The target is a MerR-family transcriptional regulator from Sphingobacteriaceae, and the sequence used here may be just one domain of it. The binding site spans helices and loops, with some strand residues, and mixes acidic, polar and hydrophobic side chains.

Target sequence: MATEELIKATVFCTYHEIDYSFILLLEESGLLDLQLVEEEKFISHSQLQQLEQMTRLHQDLEINIAGIDAIVNLLQRMQEMREEMESMKNKLHFYE

The binder was an antibody Fv, made of the variable domains of a heavy chain (HC) and a light chain (LC).

Starting design: VH: DVQLQESGPSLVKPSQTLSLTCSVTGDSVSRRQWSWIRKFPGNRLEYMGFVRNNGRTYYNPSLKSRISITRDTSKNQYYLDLNSVTTEDTATYYCANYLLDYWGQGTLVTVSA VL: DIVLTQSPATLSVTPGNSVSLSCRASQSIENVLHWYQQKSHESPRLLIKYADELESGIPSRFSGSGSGTDFTLSINSVETEDFGMYFCQQSFQTPSTFGGGTKLEIK

Modelled complex:
Amino acid sequence: MATEELIKATVFCTYHEIDYSFILLLEESGLLDLQLVEEEKFISHSQLQQLEQMTRLHQDLEINIAGIDAIVNLLQRMQEMREEMESMKNKLHFYE
Amino acid sequence: DVQLQESGPSLVKPSQTLSLTCSVTGDSVSRRQWSWIRKFPGNRLEYMGFVRNNGRTYYNPSLKSRISITRDTSKNQYYLDLNSVTTEDTATYYCANYLLDYWGQGTLVTVSA
Amino acid sequence: DIVLTQSPATLSVTPGNSVSLSCRASQSIENVLHWYQQKSHESPRLLIKYADELESGIPSRFSGSGSGTDFTLSINSVETEDFGMYFCQQSFQTPSTFGGGTKLEIK
Repeated sequence: MATEELIKATVFCTYHEIDYSFILLLEESGLLDLQLVEEEKFISHSQLQQLEQMTRLHQDLEINIAGIDAIVNLLQRMQEMREEMESMKNKLHFYE
Repeated sequence: DVQLQESGPSLVKPSQTLSLTCSVTGDSVSRRQWSWIRKFPGNRLEYMGFVRNNGRTYYNPSLKSRISITRDTSKNQYYLDLNSVTTEDTATYYCANYLLDYWGQGTLVTVSA
Repeated sequence: DIVLTQSPATLSVTPGNSVSLSCRASQSIENVLHWYQQKSHESPRLLIKYADELESGIPSRFSGSGSGTDFTLSINSVETEDFGMYFCQQSFQTPSTFGGGTKLEIK
């Protein structure tokens, strides 16, 4: 398994000025993985972009966990569809 | 070095609106989250609410929609309005950042006829 | 709301002696508990964050411990400047809440 930078969950909450309980709710819902190192909970660097997005949905729009889950899944599917469309466009070999 | 200073009247009559101003220096009101806290006679502290960097607010349910927190980013100030006050709202009012590591000096507001 | 219960309400101590102040939460707040000092006519001052992290500029005679529901603030060799009120505060869940305070006074 590749070595990855970690950030304390408490540091993330302090920096983004959010409740610690929100981090726990995301973990309980399978939207965030927390690593326990020496009795402290950590967030891998690879999760920060999506976590920041979920934080904005919660803070700015007051979307609950179920809504966040739905939105994150929809955004992922839209990205997959866009990639398929680019692949099909490339296979058509049009002059332009 | 963030500094906060409360200002406003020290005496308010029952049923009126208590209005306070917090002047912030050393940071931008629009970039952070900012709180109001009060301390009652007898040393009980109550977290009243905060305003987010996007202007949305949180209010403690104990205040039952009597509270309004607003801001003026051009003056780098944020405000507390507490409606329909009674003598039980007599307290020292503090402004503070969201993390509660920077506090104003506090202002005593007495609600009395 | 998460209730924080502080004990004792008043603690009398002779300068030079050590004391411990208790804060108990009504539910687990992990380590998301902070300690403040407030002297007469002053605003609260942050001493300890996240149960045991000493804030910059605070004397090392202050220390904190605990997690979950039970927390302790310890002051080694109390000095005359330490008298005043002490509050615990949780930022685990909104609304943030405070304990009722412990008054530290000269014996």

Residues are numbered sequentially along each chain, not by an antibody scheme. Each mutant was made from, and compared with, the best design so far, called the parent. Every structure and binding outcome here comes from computation rather than experiment.

## Mutant 1: LC Y50I

LC Y50I was predicted to reduce target engagement sharply relative to the parent. In the starting design, LC Tyr50 in CDR-L2 rested against target Thr10 and hydrogen-bonded to target Thr14, both helical residues. The mutant could not be placed on the target with confidence, so its contacts could not be read. Isoleucine is nonpolar and branches close to the backbone, and it may have been a poor match for this pair of threonines. The parent was kept.

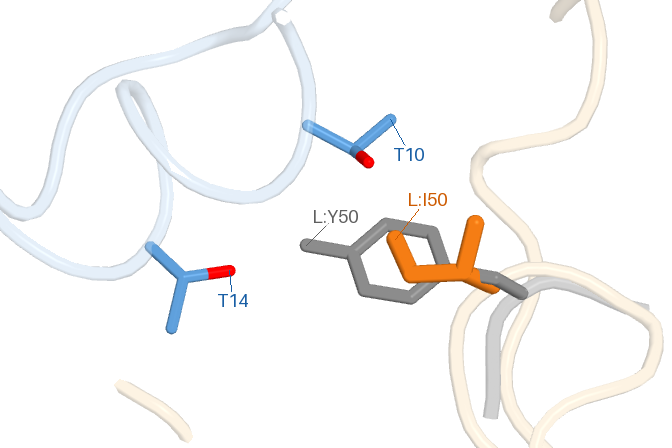
LC Y50I near target Thr10 and Thr14, with the old side chain in gray, the new one in orange and target residues in blue. Dashes in these pictures mark polar contacts in a single prediction; only those that persist from model to model count as bonds in the text.

## Mutant 2: LC Y50Q

Carrying LC Y50Q, the modelled complex appeared more stable than the parent. LC Gln50 still lay against target Thr10 but made no hydrogen bond to target Thr14, so neither that bond nor the aromatic ring was essential. The contacts alone did not explain the gain. Taken with the isoleucine result, it suggested that the position suits a polar side chain, perhaps best a slim and flexible one. This mutant became the parent.

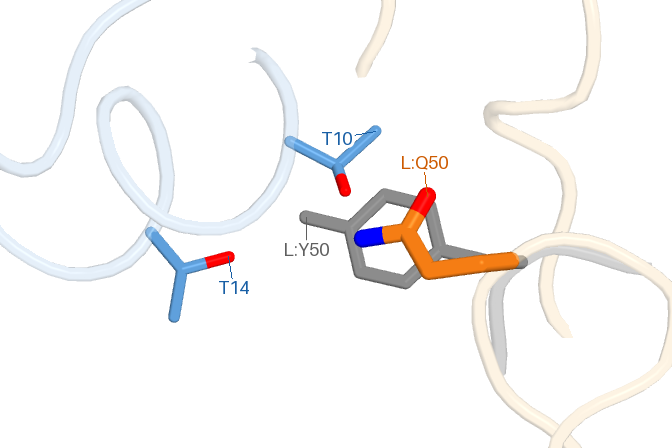
LC Y50Q shown with target Thr10 and Thr14.

## Mutant 3: HC Q33H

For the HC Q33H variant, predicted binding deteriorated. HC Gln33 in CDR-H1 had packed against target Glu17, hydrogen-bonding to it through its own backbone and also reaching the glutamate's backbone. Histidine kept the packing and its own backbone bond, but its other bond went to the glutamate side chain instead.

Elsewhere, LC Glu30 gained contact with target Lys41, while HC Arg52 lost its hydrogen bond to target Gln59. That loss may have been the real cost, since a mutation can disturb contacts beyond its own. The mutation was dropped.

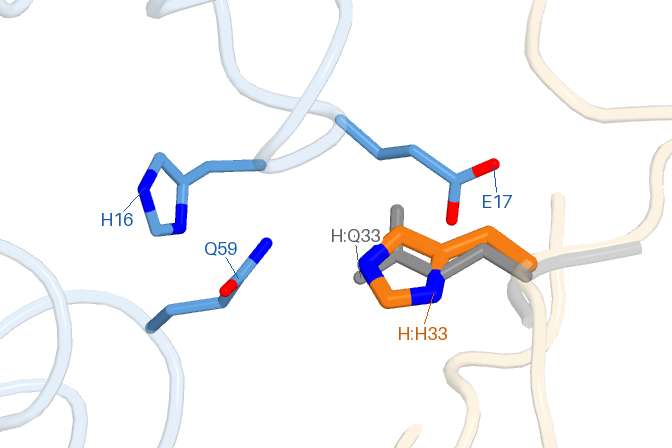
HC Q33H beside target His16, Glu17 and Gln59.

## Mutant 4: LC F92L

The binder bearing LC F92L was predicted to underperform the parent by a wide margin. LC Phe92 in CDR-L3 had done two jobs. Its backbone hydrogen-bonded to target Tyr20 and Ser21, and it packed against those residues and target Leu24. No reliable binding pose emerged with leucine. Although also hydrophobic, leucine is smaller and lacks a flat face, so it plausibly covered this helical patch less well. The parent stayed.

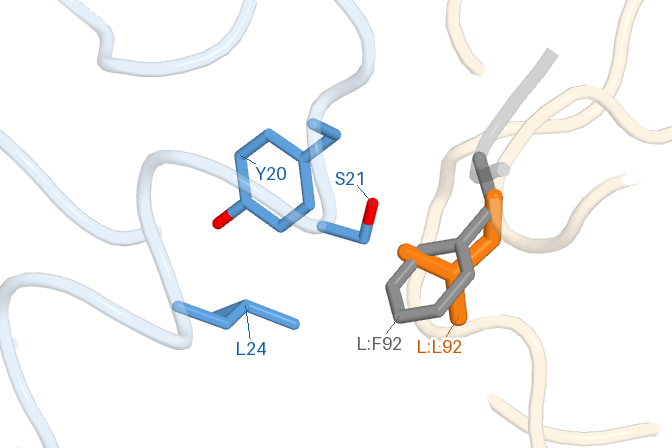
LC F92L with target Tyr20, Ser21 and Leu24.

## Mutant 5: HC Y98R

HC Y98R greatly reduced predicted engagement of the target. HC Tyr98 in CDR-H3 had lain against target Glu17 and hydrogen-bonded to target Asp19. Arginine kept the packing, added a hydrogen bond to the backbone of target Glu17 and formed a salt bridge with target Asp19. HC Leu99 also came into contact with target Glu17.

These contacts looked favorable and did not account for the result. Possibly the ring's shape mattered, or the salt bridge failed to repay the cost of stripping water from charged groups. The mutation was not kept.

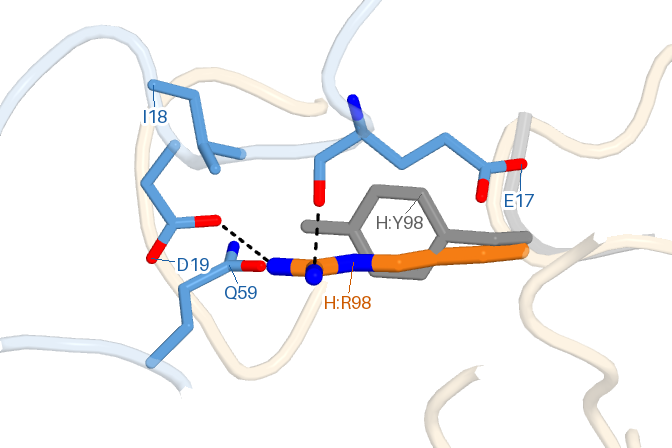
HC Y98R among target Glu17, Ile18, Asp19 and Gln59.

## Mutant 6: HC L99N

With HC L99N, the complex was computed to be more stable than the parent. HC Leu99 in CDR-H3 had simply leaned on target Thr14, whereas asparagine hydrogen-bonded to that residue's backbone. A short amide can satisfy an exposed backbone group in a way leucine cannot, which probably explained the gain. This mutant, carrying LC Y50Q/HC L99N, became the parent.

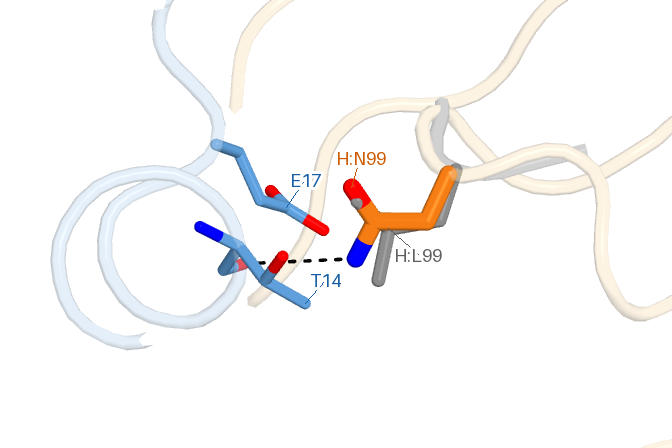
HC L99N next to target Thr14 and Glu17.

## Mutant 7: HC R56E

For the HC R56E variant, binding was expected to weaken. HC Arg56 in CDR-H2 had formed a salt bridge with target Glu62, a loop residue. The mutation removed the bridge and put one negative charge close to another. Replacing attraction with repulsion was the likely cause, and arginine was retained.

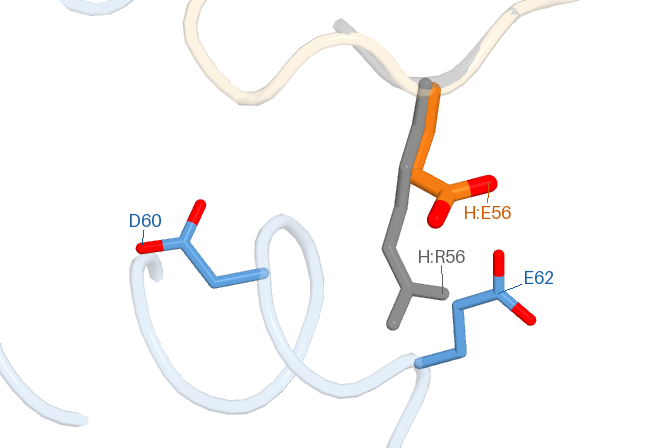
HC R56E shown with target Asp60 and Glu62.

## Mutant 8: HC Y98F

The binder bearing HC Y98F performed much like the parent in the prediction. Removing the hydroxyl cost the hydrogen bond to target Asp19, but the ring still rested on target Glu17. HC Asn54 also gained a hydrogen bond to the backbone of target Asp60. Set beside the arginine mutant, this suggested that the ring contributed more than the polar contact at its tip. With no clear gain, the parent stayed.

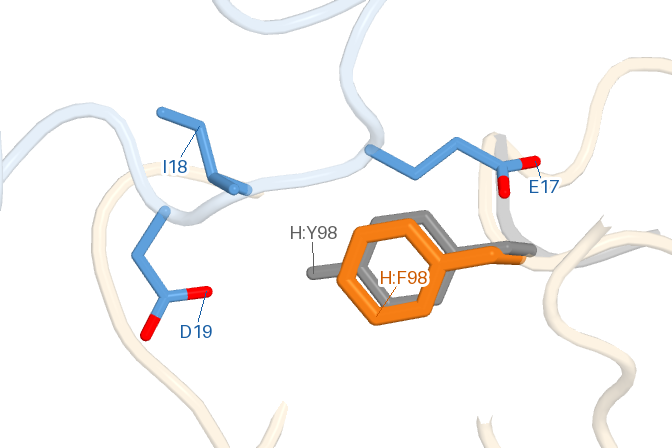
HC Y98F with target Glu17, Ile18 and Asp19.

## Mutant 9: HC Y98N

Under HC Y98N, predicted target engagement fell far below the parent's. The model gave no dependable pose to compare with tyrosine's contacts on target Glu17 and Asp19. Asparagine can form hydrogen bonds, but it is short and offers little surface for packing. Across the substitutions at HC position 98, only the aromatic one held up, which pointed to a need for the ring. Tyrosine was retained.

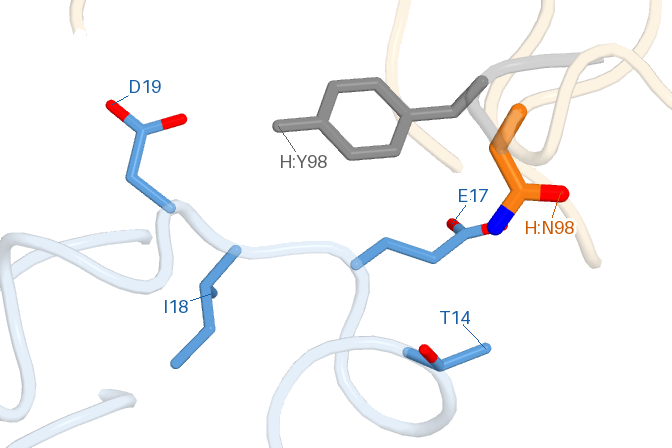
HC Y98N, laid onto the parent's pose, with target Thr14, Glu17, Ile18 and Asp19.

## Mutant 10: HC R52F

Carrying HC R52F, the modelled complex appeared much less stable than the parent. HC Arg52 in CDR-H2 had hydrogen-bonded to target Gln59, but phenylalanine only grazed it. HC Arg56 gained a bond to the backbone of target Gln59 and packed against target Glu62, without making up the difference. The position probably needed a long hydrogen-bond donor, and positive charge may also have helped near so acidic a surface. The mutation was dropped.

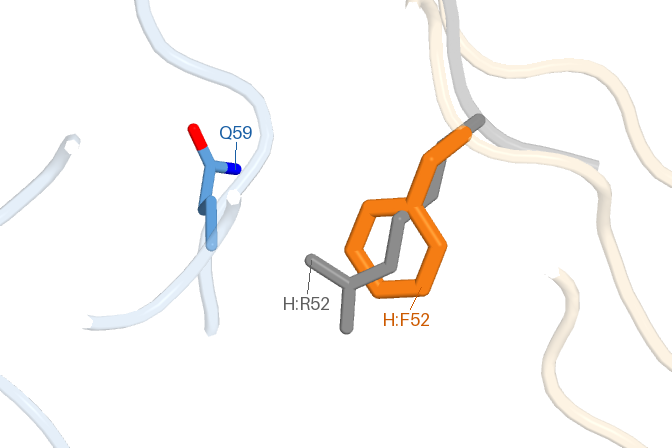
HC R52F near target Gln59.

## Mutant 11: HC R56K

For the HC R56K variant, predicted binding was essentially unchanged. Lysine preserved arginine's salt bridge with target Glu62 and added a hydrogen bond to the backbone of target Asp60. Together with the glutamate mutant, this implied that positive charge mattered more here than which residue supplied it. The parent was kept.

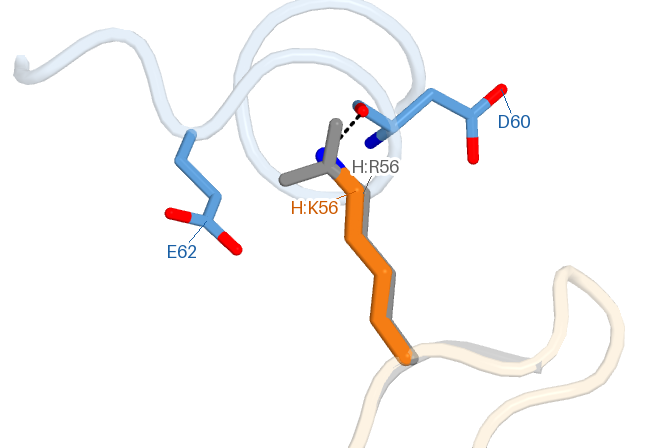
HC R56K beside target Asp60 and Glu62.

## Mutant 12: LC F92L

Tested on the parent that now included HC L99N, the binder bearing LC F92L was predicted to underperform it, though less severely than in the earlier comparison. This time there was a pose to read. Leucine kept the backbone hydrogen bonds and the packing with target Tyr20 and Ser21, but no longer reached target Leu24.

New packing of HC Arg56 on target Glu62 and HC Tyr98 on target Ile18 did not compensate. The ring's reach across to target Leu24 therefore seemed valuable, and phenylalanine stayed.

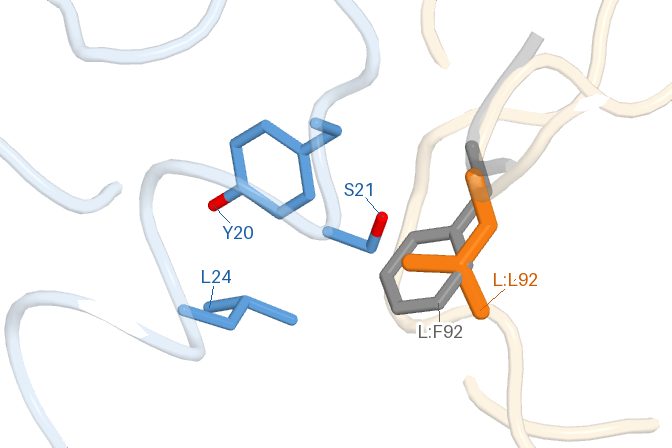
LC F92L shown with target Tyr20, Ser21 and Leu24.

## Mutant 13: HC Q33H

On the current parent, HC Q33H left predicted target engagement about the same. Histidine kept its own backbone bond and its packing with target Glu17, but lost glutamine's bond to that residue's backbone. HC Arg52 again let go of target Gln59, and this time HC His33 hydrogen-bonded to Gln59 in its place.

That handover may explain why a mutation that had been costly before was now neutral. An outcome belongs to the mutation and its background together. The parent stayed.

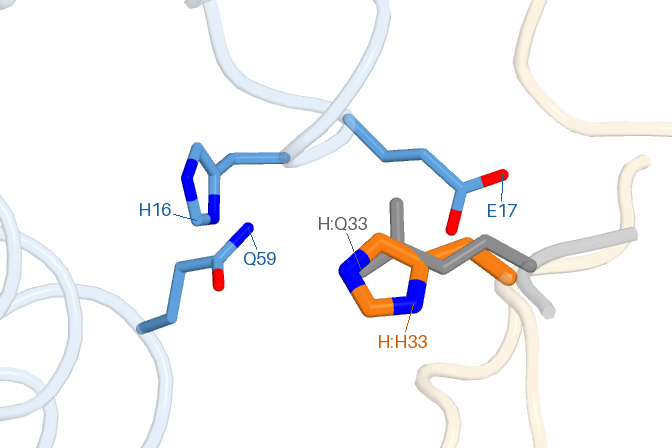
HC Q33H with target His16, Glu17 and Gln59.

## Mutant 14: LC S91Y

With LC S91Y, the complex was computed to be far less stable than the parent. LC Ser91 in CDR-L3 had only brushed target Asp19 and Tyr20, and tyrosine did no more, so the contacts gave no explanation. One possibility was that a large side chain crowded the loop carrying LC Phe92. Serine was retained.

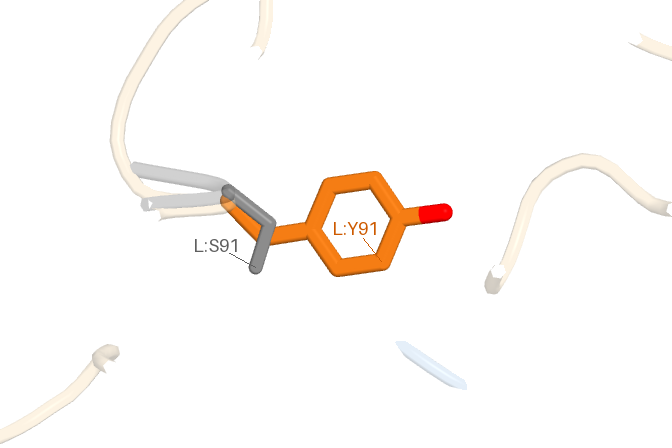
LC S91Y, with no target residue close enough to be drawn.

## Mutant 15: HC Q33V

For the HC Q33V variant, binding was predicted to persist at about the parent's level. Valine kept its own backbone bond and its packing with target Glu17, but its side chain could not bond to that residue's backbone. HC Arg52 took over that role, while HC Asn54 gained a hydrogen bond to target Asp60 and HC Arg56 packed on target Glu62. The glutamine side chain thus seemed replaceable when neighbors filled in. The mutation was not carried forward.

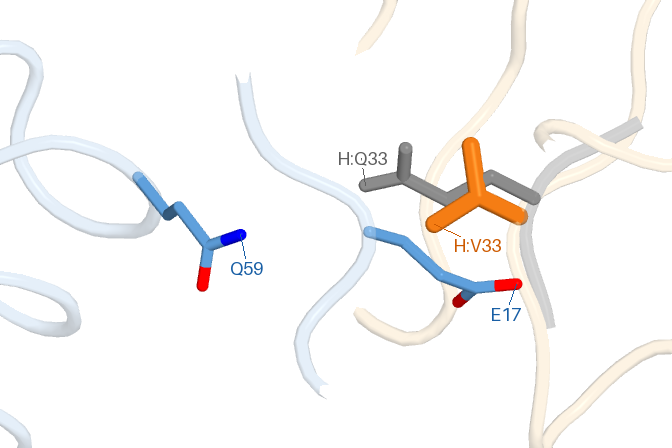
HC Q33V next to target Glu17 and Gln59.

## Mutant 16: LC S91R

The binder bearing LC S91R was predicted to fall far short of the parent. Serine had made glancing contact with target Asp19 and Tyr20. Arginine only skimmed Tyr20 and formed no salt bridge with Asp19. Next door, LC Phe92 lost its backbone-to-backbone hydrogen bonds with target Tyr20 and Ser21, and LC Glu30 lost contact with target Leu24.

HC Asn54, Arg56 and Tyr98 gained contacts with target Gln59, Glu62 and Ile18, respectively, but these did not offset the losses. As with tyrosine, bulk seemed the likely problem: a residue can make little contact itself and still position those that do. The parent was kept.

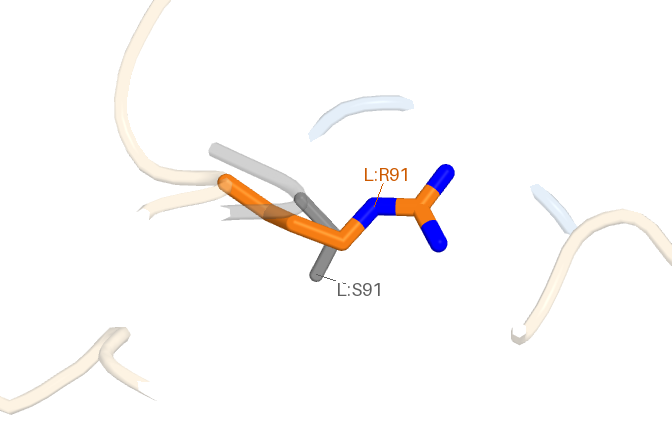
LC S91R, with no target residue near enough to be shown.

## The final design

The best design overall was mutant 6, carrying LC Y50Q/HC L99N. It was predicted to bind far better than the starting design, and its modelled interface was moderately confident.

Final design: VH: DVQLQESGPSLVKPSQTLSLTCSVTGDSVSRRQWSWIRKFPGNRLEYMGFVRNNGRTYYNPSLKSRISITRDTSKNQYYLDLNSVTTEDTATYYCANYNLDYWGQGTLVTVSA VL: DIVLTQSPATLSVTPGNSVSLSCRASQSIENVLHWYQQKSHESPRLLIKQADELESGIPSRFSGSGSGTDFTLSINSVETEDFGMYFCQQSFQTPSTFGGGTKLEIK

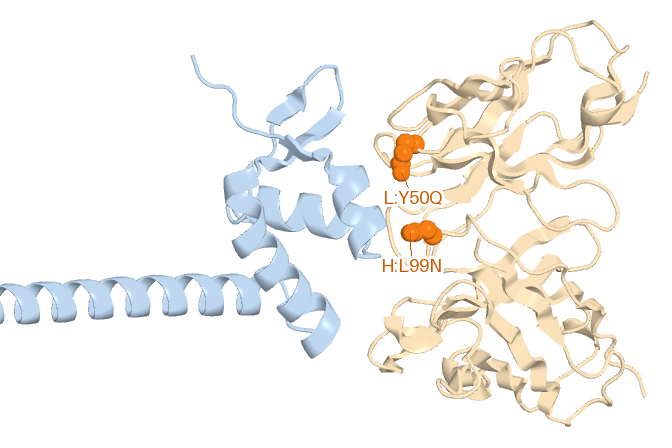
The whole final complex, with the target in pale blue, the binder in pale orange and the side chains that differ from the start as orange spheres.

## What this target wants from a binder

The predictions favored aromatic rings at two positions: phenylalanine at LC 92, spanning target Tyr20, Ser21 and Leu24, and tyrosine or phenylalanine at HC 98, against target Glu17. Near target Thr10 and Thr14 they favored amides, with glutamine at LC 50 and asparagine at HC 99. On the CDR-H2 side, they favored arginine at HC 52, bonding to target Gln59, and either arginine or lysine at HC 56, facing target Glu62. HC 33 was more tolerant, apparently so long as target Gln59 kept a partner.

Other contacts in the final model went untested. These included salt bridges from LC Glu30 to target Lys41 and from LC Glu53 to target Lys8, and hydrogen bonds between LC Thr94 and target Asp19.

The predictions argued against bulk in place of the small serine at LC 91, against losing the ring at LC 92 or HC 98, and against negative charge at HC 56. They also disfavored the nonpolar replacements tried at LC 50 and HC 52.